The starting design was an antibody Fv set against the ribonuclease E inhibitor RraB from Flavobacteriaceae, covering a face of its strands and a neighbouring helix.

Target sequence: MKLIDKSTILEVFEDIRQKGEWDINRELLYGYFFLDENRQKLKTVGDNLKKNGYTFVDIFKAESEENEKAEMYYLHIEKVEIHSVDSLFERNIEFYKVAEKFGINSYDGFDIGDV

Starting design: VH: QVQLQQSGAELVKPGASVKLSCKASGYDVTTYKMYWVKQRPGQGLEWIGEIKFSNGETNFNEKFKSKATLTVDKSSSTAYMQLSSLTSEDSAVYYCTRAGFYPYWGQGTLVTVSA VL: DIQMTQSPASLSVSVGETVTITCRASENVYRHLAWYQQKQGKSPQLLVYAVRILLDGVPSRFSGSGSGTQYSLKINSLQSEDFGSYYCQHDFLGPVTFGGGTKLEIK

All structures and binding outcomes here were computed, and none was measured. Binder residues carry H: (heavy chain) or L: (light chain), target residues have no prefix, and numbering is sequential along each chain.

H:Phe101 lay across Leu29 to Gly31, His76 and Asp111 to Gly113. L:Arg31 and H:Lys33 formed salt bridges with Asp108 and Asp114, respectively. L:Tyr49, L:Ile53 and H:Tyr102 gathered around Phe60, while L:Tyr30, L:Phe92 and L:Leu93 met the helix.

## Candidate 1

Against the target, H:p.Tyr32Leu with H:p.Lys52Gln made for a worse predicted binder. H:Tyr32 had rested on Leu29 and hydrogen-bonded to Glu78, whereas leucine, lacking a hydroxyl, met only Val115. Glutamine removed a positive charge near Arg26 but loosened the contact with Val115. The lost contacts probably outweighed any relief of repulsion.

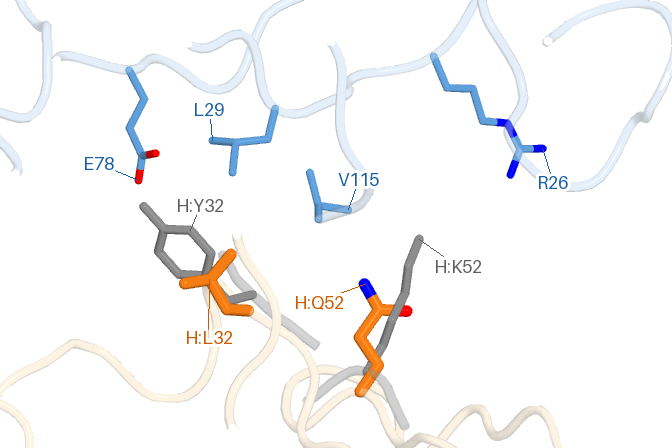
H:p.Tyr32Leu and H:p.Lys52Gln, with old side chains gray, new ones orange, and target Arg26, Leu29, Glu78 and Val115 blue. Each close-up shows one of several predicted models, with close polar atoms joined by dashes; the text goes by what most predictions agree on, which may be fewer bonds.

## Candidate 2

H:p.Lys33Pro with H:p.Tyr102Pro was flagged in the prediction as probably far looser than the parent sequence, the best design so far. The lysine had paired with Asp114 and the tyrosine had leaned on Phe60, but the variant could not be placed reliably. Proline restricts the backbone, so either substitution might have distorted its loop.

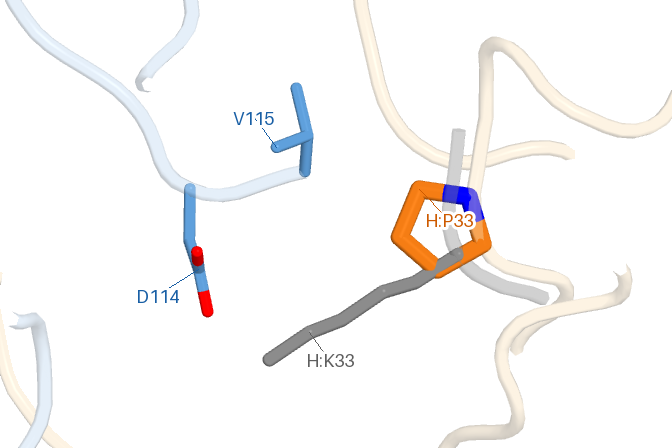
H:p.Lys33Pro, laid onto the parent's pose, beside Asp114 and Val115.

## Candidate 3

H:p.Thr31Val with L:p.Leu54Val left the Fv an about equally good binder in the model. Like threonine, H:Val31 only grazed Val80 and Val115. L:Val54 gave up packing against Lys61 and Glu63 but kept the backbone hydrogen bond to Lys61, suggesting that this packing mattered little.

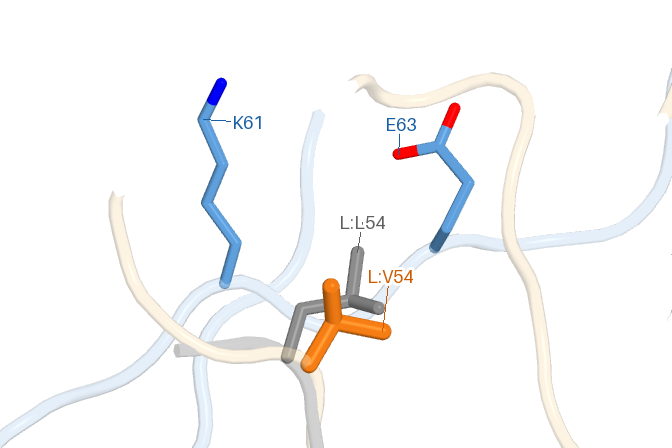
L:p.Leu54Val beside Lys61 and Glu63.

## Candidate 4

In terms of predicted binding, H:p.Lys33Tyr with L:p.His32Val was a large step backward, and no dependable pose emerged. Tyrosine lacked the charge to pair with Asp114, and valine's side chain could not reproduce the hydrogen bonds from L:His32 to Asp111 and the Ile112 backbone. Either loss could have contributed.

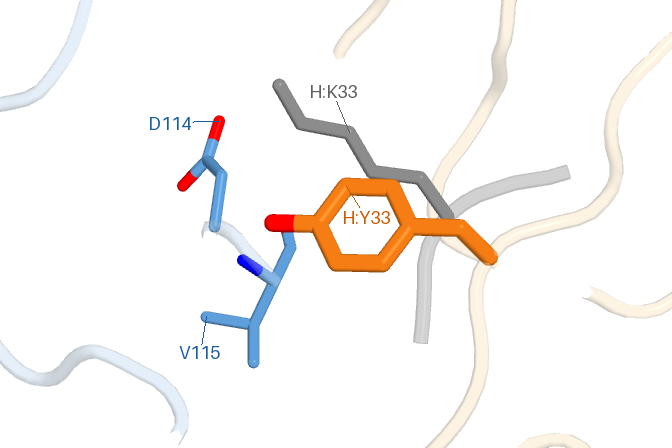
H:p.Lys33Tyr, superimposed on the parent's pose, near Asp114 and Val115.

## Candidate 5

L:p.Leu54Phe with L:p.Gly94Leu was expected to render the Fv less potent at binding. L:Phe54 kept the backbone bond to Lys61 but no longer packed against it, and L:Leu94 gained a backbone hydrogen bond to Glu21. Elsewhere, L:Arg31 lost its salt bridge and hydrogen bond to Asp108, and L:Tyr30 left Val12. The added bulk may have shifted the light chain.

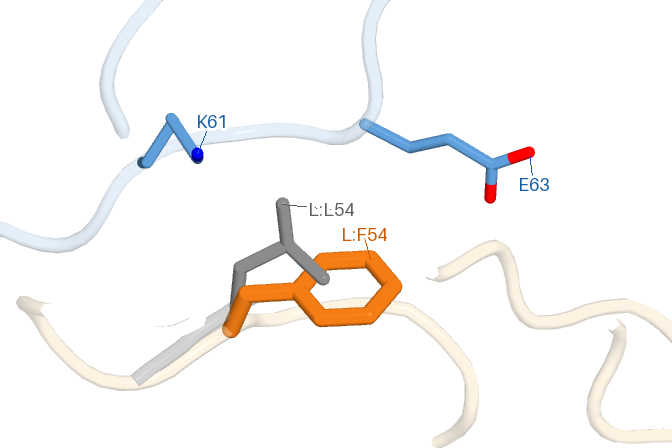
L:p.Leu54Phe beside Lys61 and Glu63.

## Candidate 6

Summed up briefly, the prediction for H:p.Phe101Trp with L:p.Leu93Tyr was far worse. H:Phe101 had fitted against the strands, and L:Leu93 against Ile16, Lys19 and Trp22. Larger aromatic groups may have overcrowded either site, although there was no trustworthy structure to show it.

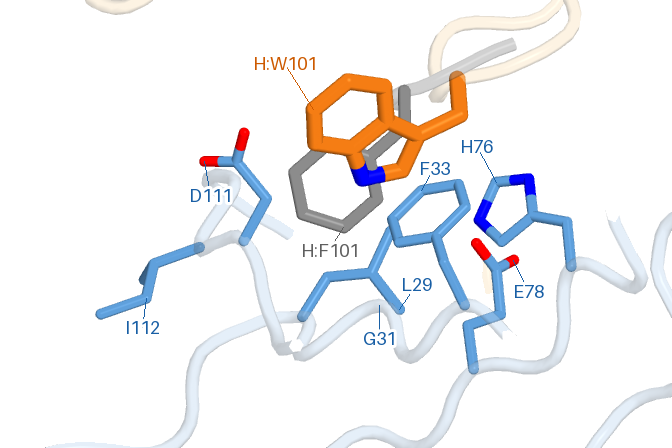
H:p.Phe101Trp among Leu29, Gly31, Phe33, His76, Glu78, Asp111 and Ile112.

## Candidate 7

H:p.Lys33Leu with H:p.Lys52Glu made for a much worse computed binder, with no reliable placement. Both lysines had touched Val115, and H:Lys33 had paired with Asp114. Removing two positive charges and adding a negative one, with H:Glu50 already near Asp114, plausibly made this patch repulsive.

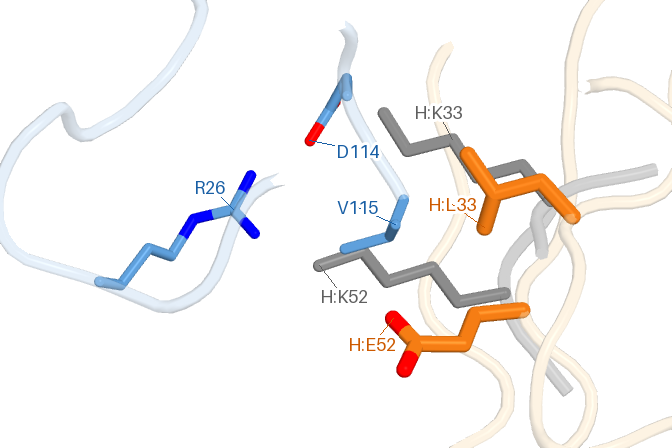
H:p.Lys33Leu and H:p.Lys52Glu, laid onto the parent's pose, near Arg26, Asp114 and Val115.

## Candidate 8

The model flagged H:p.Thr31Met with L:p.His32Met as probably much looser than the parent sequence, and left the pose uncertain. H:Thr31 had hardly met the target, whereas L:His32 had bonded to Asp111 and Ile112. As in candidate 4, losing the polar ring was a plausible cause, but it was not tested alone.

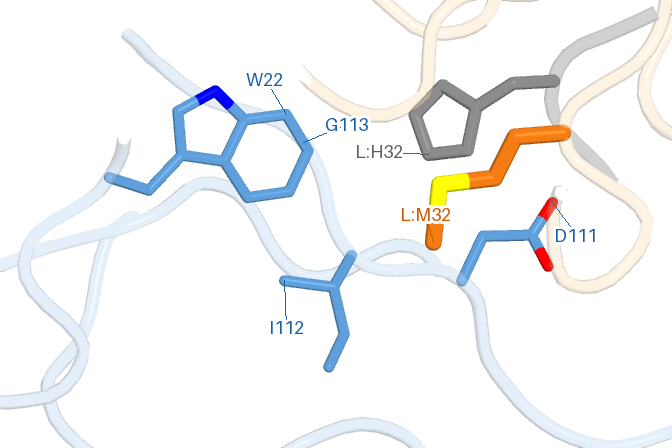
L:p.His32Met near Trp22, Asp111, Ile112 and Gly113.

## Candidate 9

L:p.Tyr49Leu with L:p.Leu93Asn left predicted binding about as strong as before. L:Leu49 lost the tyrosine's contacts with Phe60 and His76, and the salt bridge from L:Glu27 to Lys19 disappeared. L:Asn93, however, stayed against Ile16 and Trp22 and added hydrogen bonds to the backbone of Asp15, Glu21 and Trp22. Gains and losses may have cancelled.

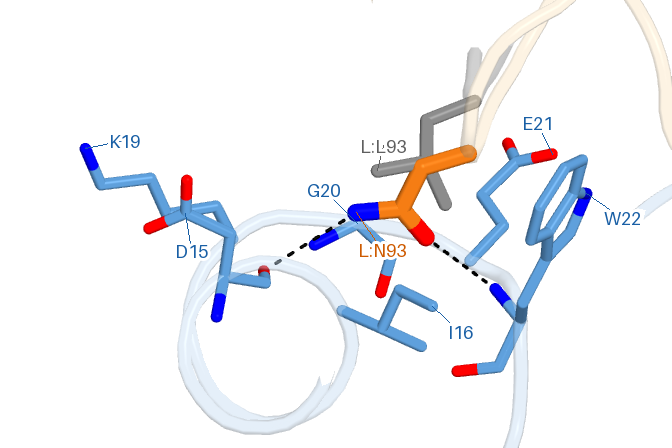
L:p.Leu93Asn among Asp15, Ile16, Lys19, Gly20, Glu21 and Trp22.

## Candidate 10

For computed binding, H:p.Thr31Gly with L:p.Gly94Ser was a major step back, yielding no credible pose. H:Thr31 had merely brushed Val80 and Val115, as L:Gly94 had Glu21, so contacts did not explain the result. Adding or removing glycine may have altered a loop's preferred shape.

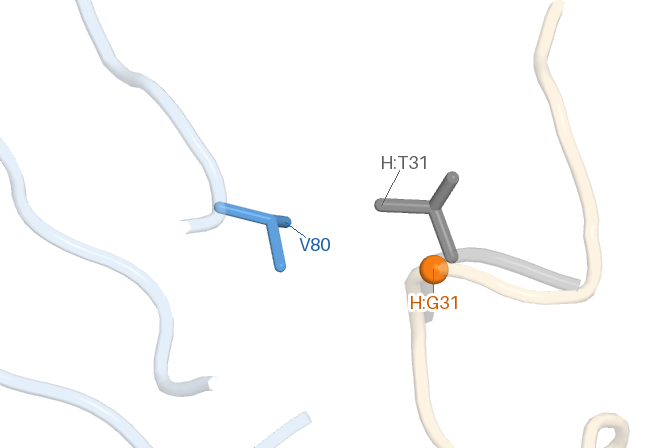
H:p.Thr31Gly near Val80.

## Candidate 11

L:p.Leu54Ile with L:p.Leu93Ala was predicted to render the Fv a more potent binder, and this became the parent sequence. L:Ile54 kept the backbone bond to Lys61 and the packing against Glu63. L:Ala93 still reached Ile16, Lys19 and Trp22, while L:Ile2 gained packing against Lys19 and L:Tyr30 against Asp15. The smaller alanine perhaps let the light chain settle onto the helix, though the credit belonged to the pair.

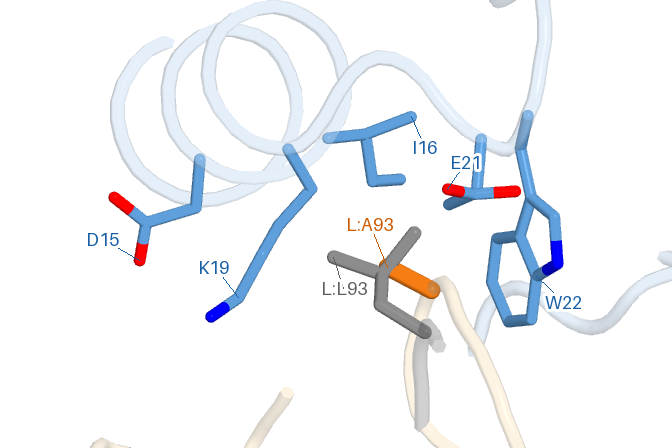
L:p.Leu93Ala among Asp15, Ile16, Lys19, Glu21 and Trp22.

## Candidate 12

In a word, the forecast for H:p.Thr31Ile with H:p.Tyr102Leu was better, and both were carried forward. H:Ile31 remained at the fringe of Val80 and Val115. H:Leu102 packed against Phe60 as tyrosine had, so that contact needed no aromatic partner. New hydrogen bonds from H:Lys52 to the Val115 backbone and from L:Arg52 to Tyr74 suggested an indirect benefit.

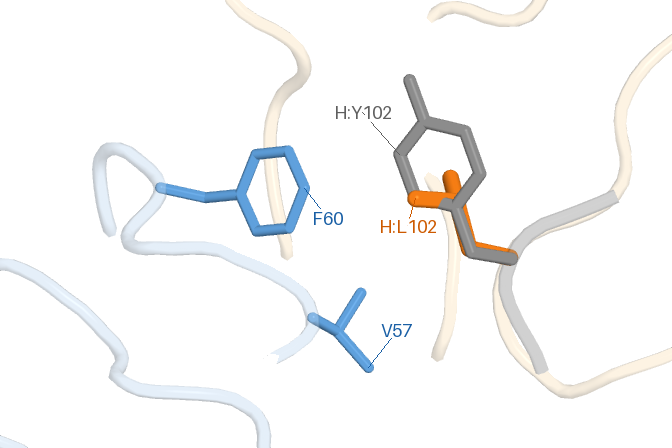
H:p.Tyr102Leu beside Val57 and Phe60.

## Candidate 13

Against the target, H:p.Tyr32Thr with L:p.Ile53Ala made for a poorer modelled binder. Threonine lost the tyrosine's hold on Leu29 and Glu78. L:Ile53 had nestled among Phe33, Phe60 and Tyr74, whereas alanine only skimmed Lys61 and Tyr74. Both replacements were probably too short for their sites.

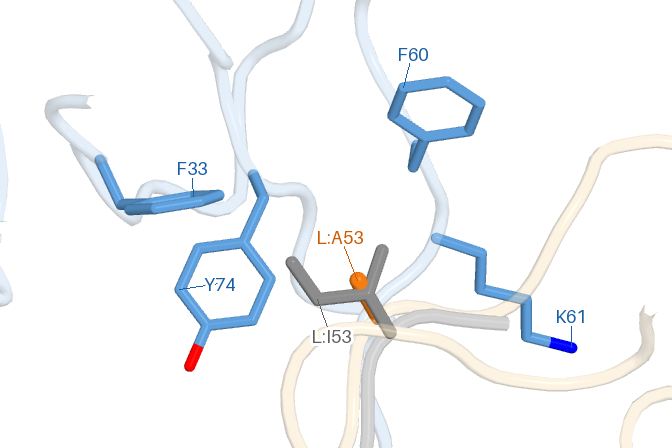
L:p.Ile53Ala near Phe33, Phe60, Lys61 and Tyr74.

## Candidate 14

H:p.Lys33Pro with H:p.Glu57Lys was flagged by the calculation as probably tighter, and both entered the parent sequence. H:Pro33 kept the packing against Val115 but gave up the Asp114 salt bridge, and neither residue at H:57 had a steady target contact. The contacts did not explain the gain. Proline may have stiffened its loop, or the charge reversal may have suited this acidic target. Evidently, proline at H:33 was tolerable here, despite candidate 2.

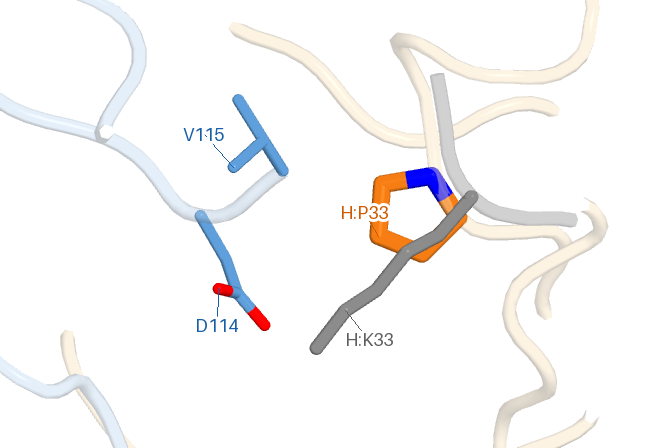
H:p.Lys33Pro beside Asp114 and Val115.

## Candidate 15

In terms of expected binding, H:p.Leu102Pro with L:p.Ile54Val was a step backward. Proline only grazed Val57 and Phe60, and neighbouring H:Phe101 lost Leu29 and Tyr30. L:Val54 kept the backbone bond to Lys61 without the packing. Since valine had been tolerated there in candidate 3, H:Pro102 was the likelier cause, perhaps in candidate 2 as well.

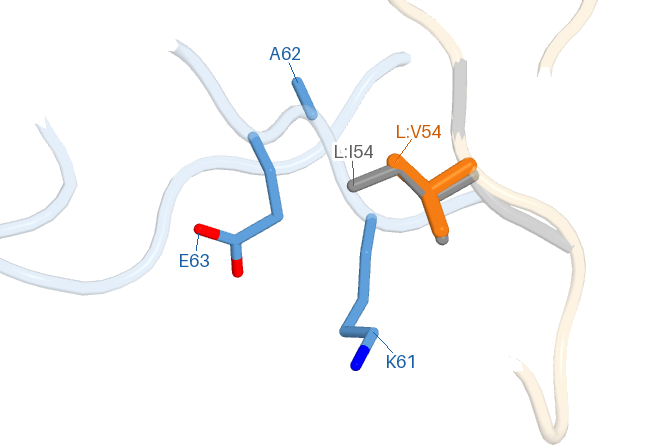
L:p.Ile54Val beside Lys61, Ala62 and Glu63.

## Candidate 16

H:p.Val29Ile with L:p.Leu55Ala left the Fv a comparably good predicted binder, and the parent sequence stayed. Neither residue at H:29 steadily engaged the target, and alanine removed only a glancing contact with Phe60. New packing of L:Ile54 against Ala62 brought no evident advantage.

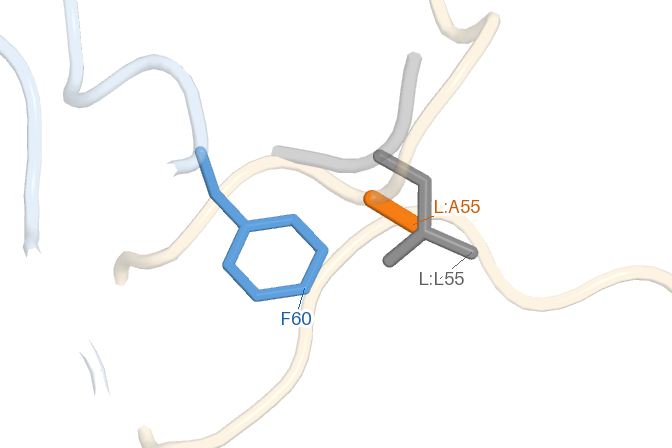
L:p.Leu55Ala near Phe60.

## Candidate 17

L:p.Val51Ile with L:p.Leu55Ala was expected to leave the Fv about equally potent at binding, and was not kept. Position L:51 had no lasting target contact before or after, and the faint touch on Phe60 from L:Leu55 again seemed dispensable.

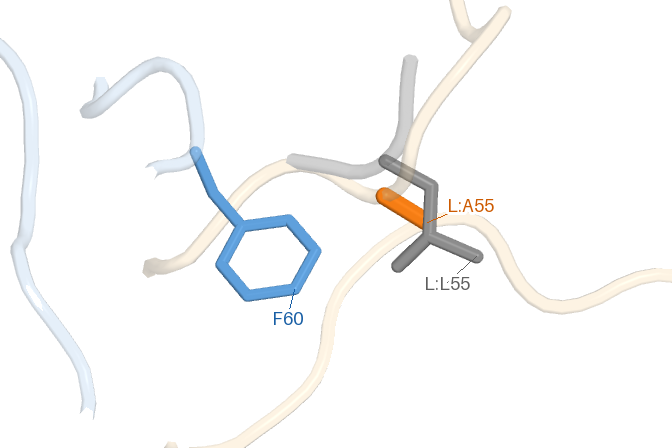
L:p.Leu55Ala shown with Phe60.

## Candidate 18

Put briefly, the computed verdict on L:p.Arg52Tyr with L:p.Phe92Leu was far worse. L:Arg52 had formed a salt bridge and a backbone bond with Glu63 and lain against Tyr74, while L:Phe92 had covered Val12, Asp15, Ile16 and Trp22. Losing the charge or the broad ring could have been responsible, but the variant's position was unresolved.

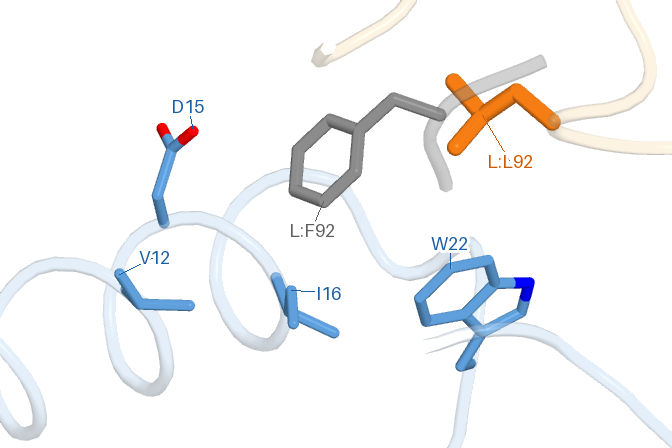
L:p.Phe92Leu among Val12, Asp15, Ile16 and Trp22.

## The resulting design

Candidate 14 was the best overall and was predicted to bind far better than the start. It carried H:p.Thr31Ile, H:p.Lys33Pro, H:p.Glu57Lys, H:p.Tyr102Leu, L:p.Leu54Ile and L:p.Leu93Ala.

Final sequence: VH: QVQLQQSGAELVKPGASVKLSCKASGYDVTIYPMYWVKQRPGQGLEWIGEIKFSNGKTNFNEKFKSKATLTVDKSSSTAYMQLSSLTSEDSAVYYCTRAGFLPYWGQGTLVTVSA VL: DIQMTQSPASLSVSVGETVTITCRASENVYRHLAWYQQKQGKSPQLLVYAVRIILDGVPSRFSGSGSGTQYSLKINSLQSEDFGSYYCQHDFAGPVTFGGGTKLEIK

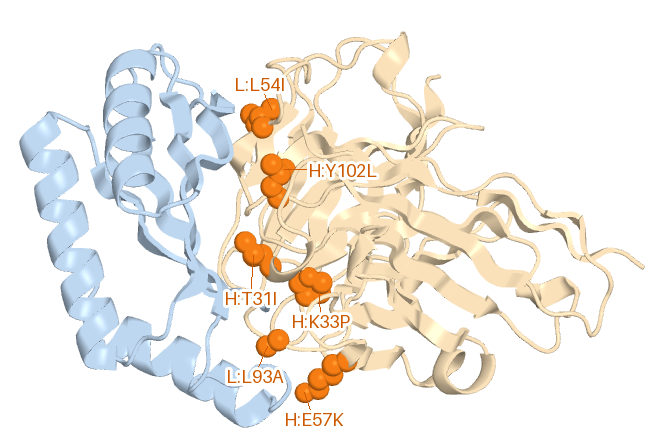
The final complex, with the target pale blue, the binder pale orange and side chains that differ from the start as orange spheres.

## What the target wanted

Because substitutions came in pairs, preferences at single positions remained inferences. On the strands, the predictions favored phenylalanine at H:101, tyrosine at H:32 to span Leu29 and Glu78, and substantial aliphatic side chains at H:102 and L:53 against Phe60. Around Asp108 and Asp111, they favored keeping the hydrogen-bond donors L:Arg31 and L:His32. The best design also retained positive partners for Asp114 and Glu63, in H:Lys52 and L:Arg52.

At the helix and Trp22, the favored arrangement was aromatic L:Tyr30 and L:Phe92 beside a small residue at L:93. Isoleucine suited L:54, whose backbone bond to Lys61 survived every replacement tried there.

The predictions argued against pairs that shortened H:Tyr32, made L:His32 nonpolar, enlarged H:Phe101, put proline at H:102, replaced L:Gly94, or traded positive charge for negative near Asp114.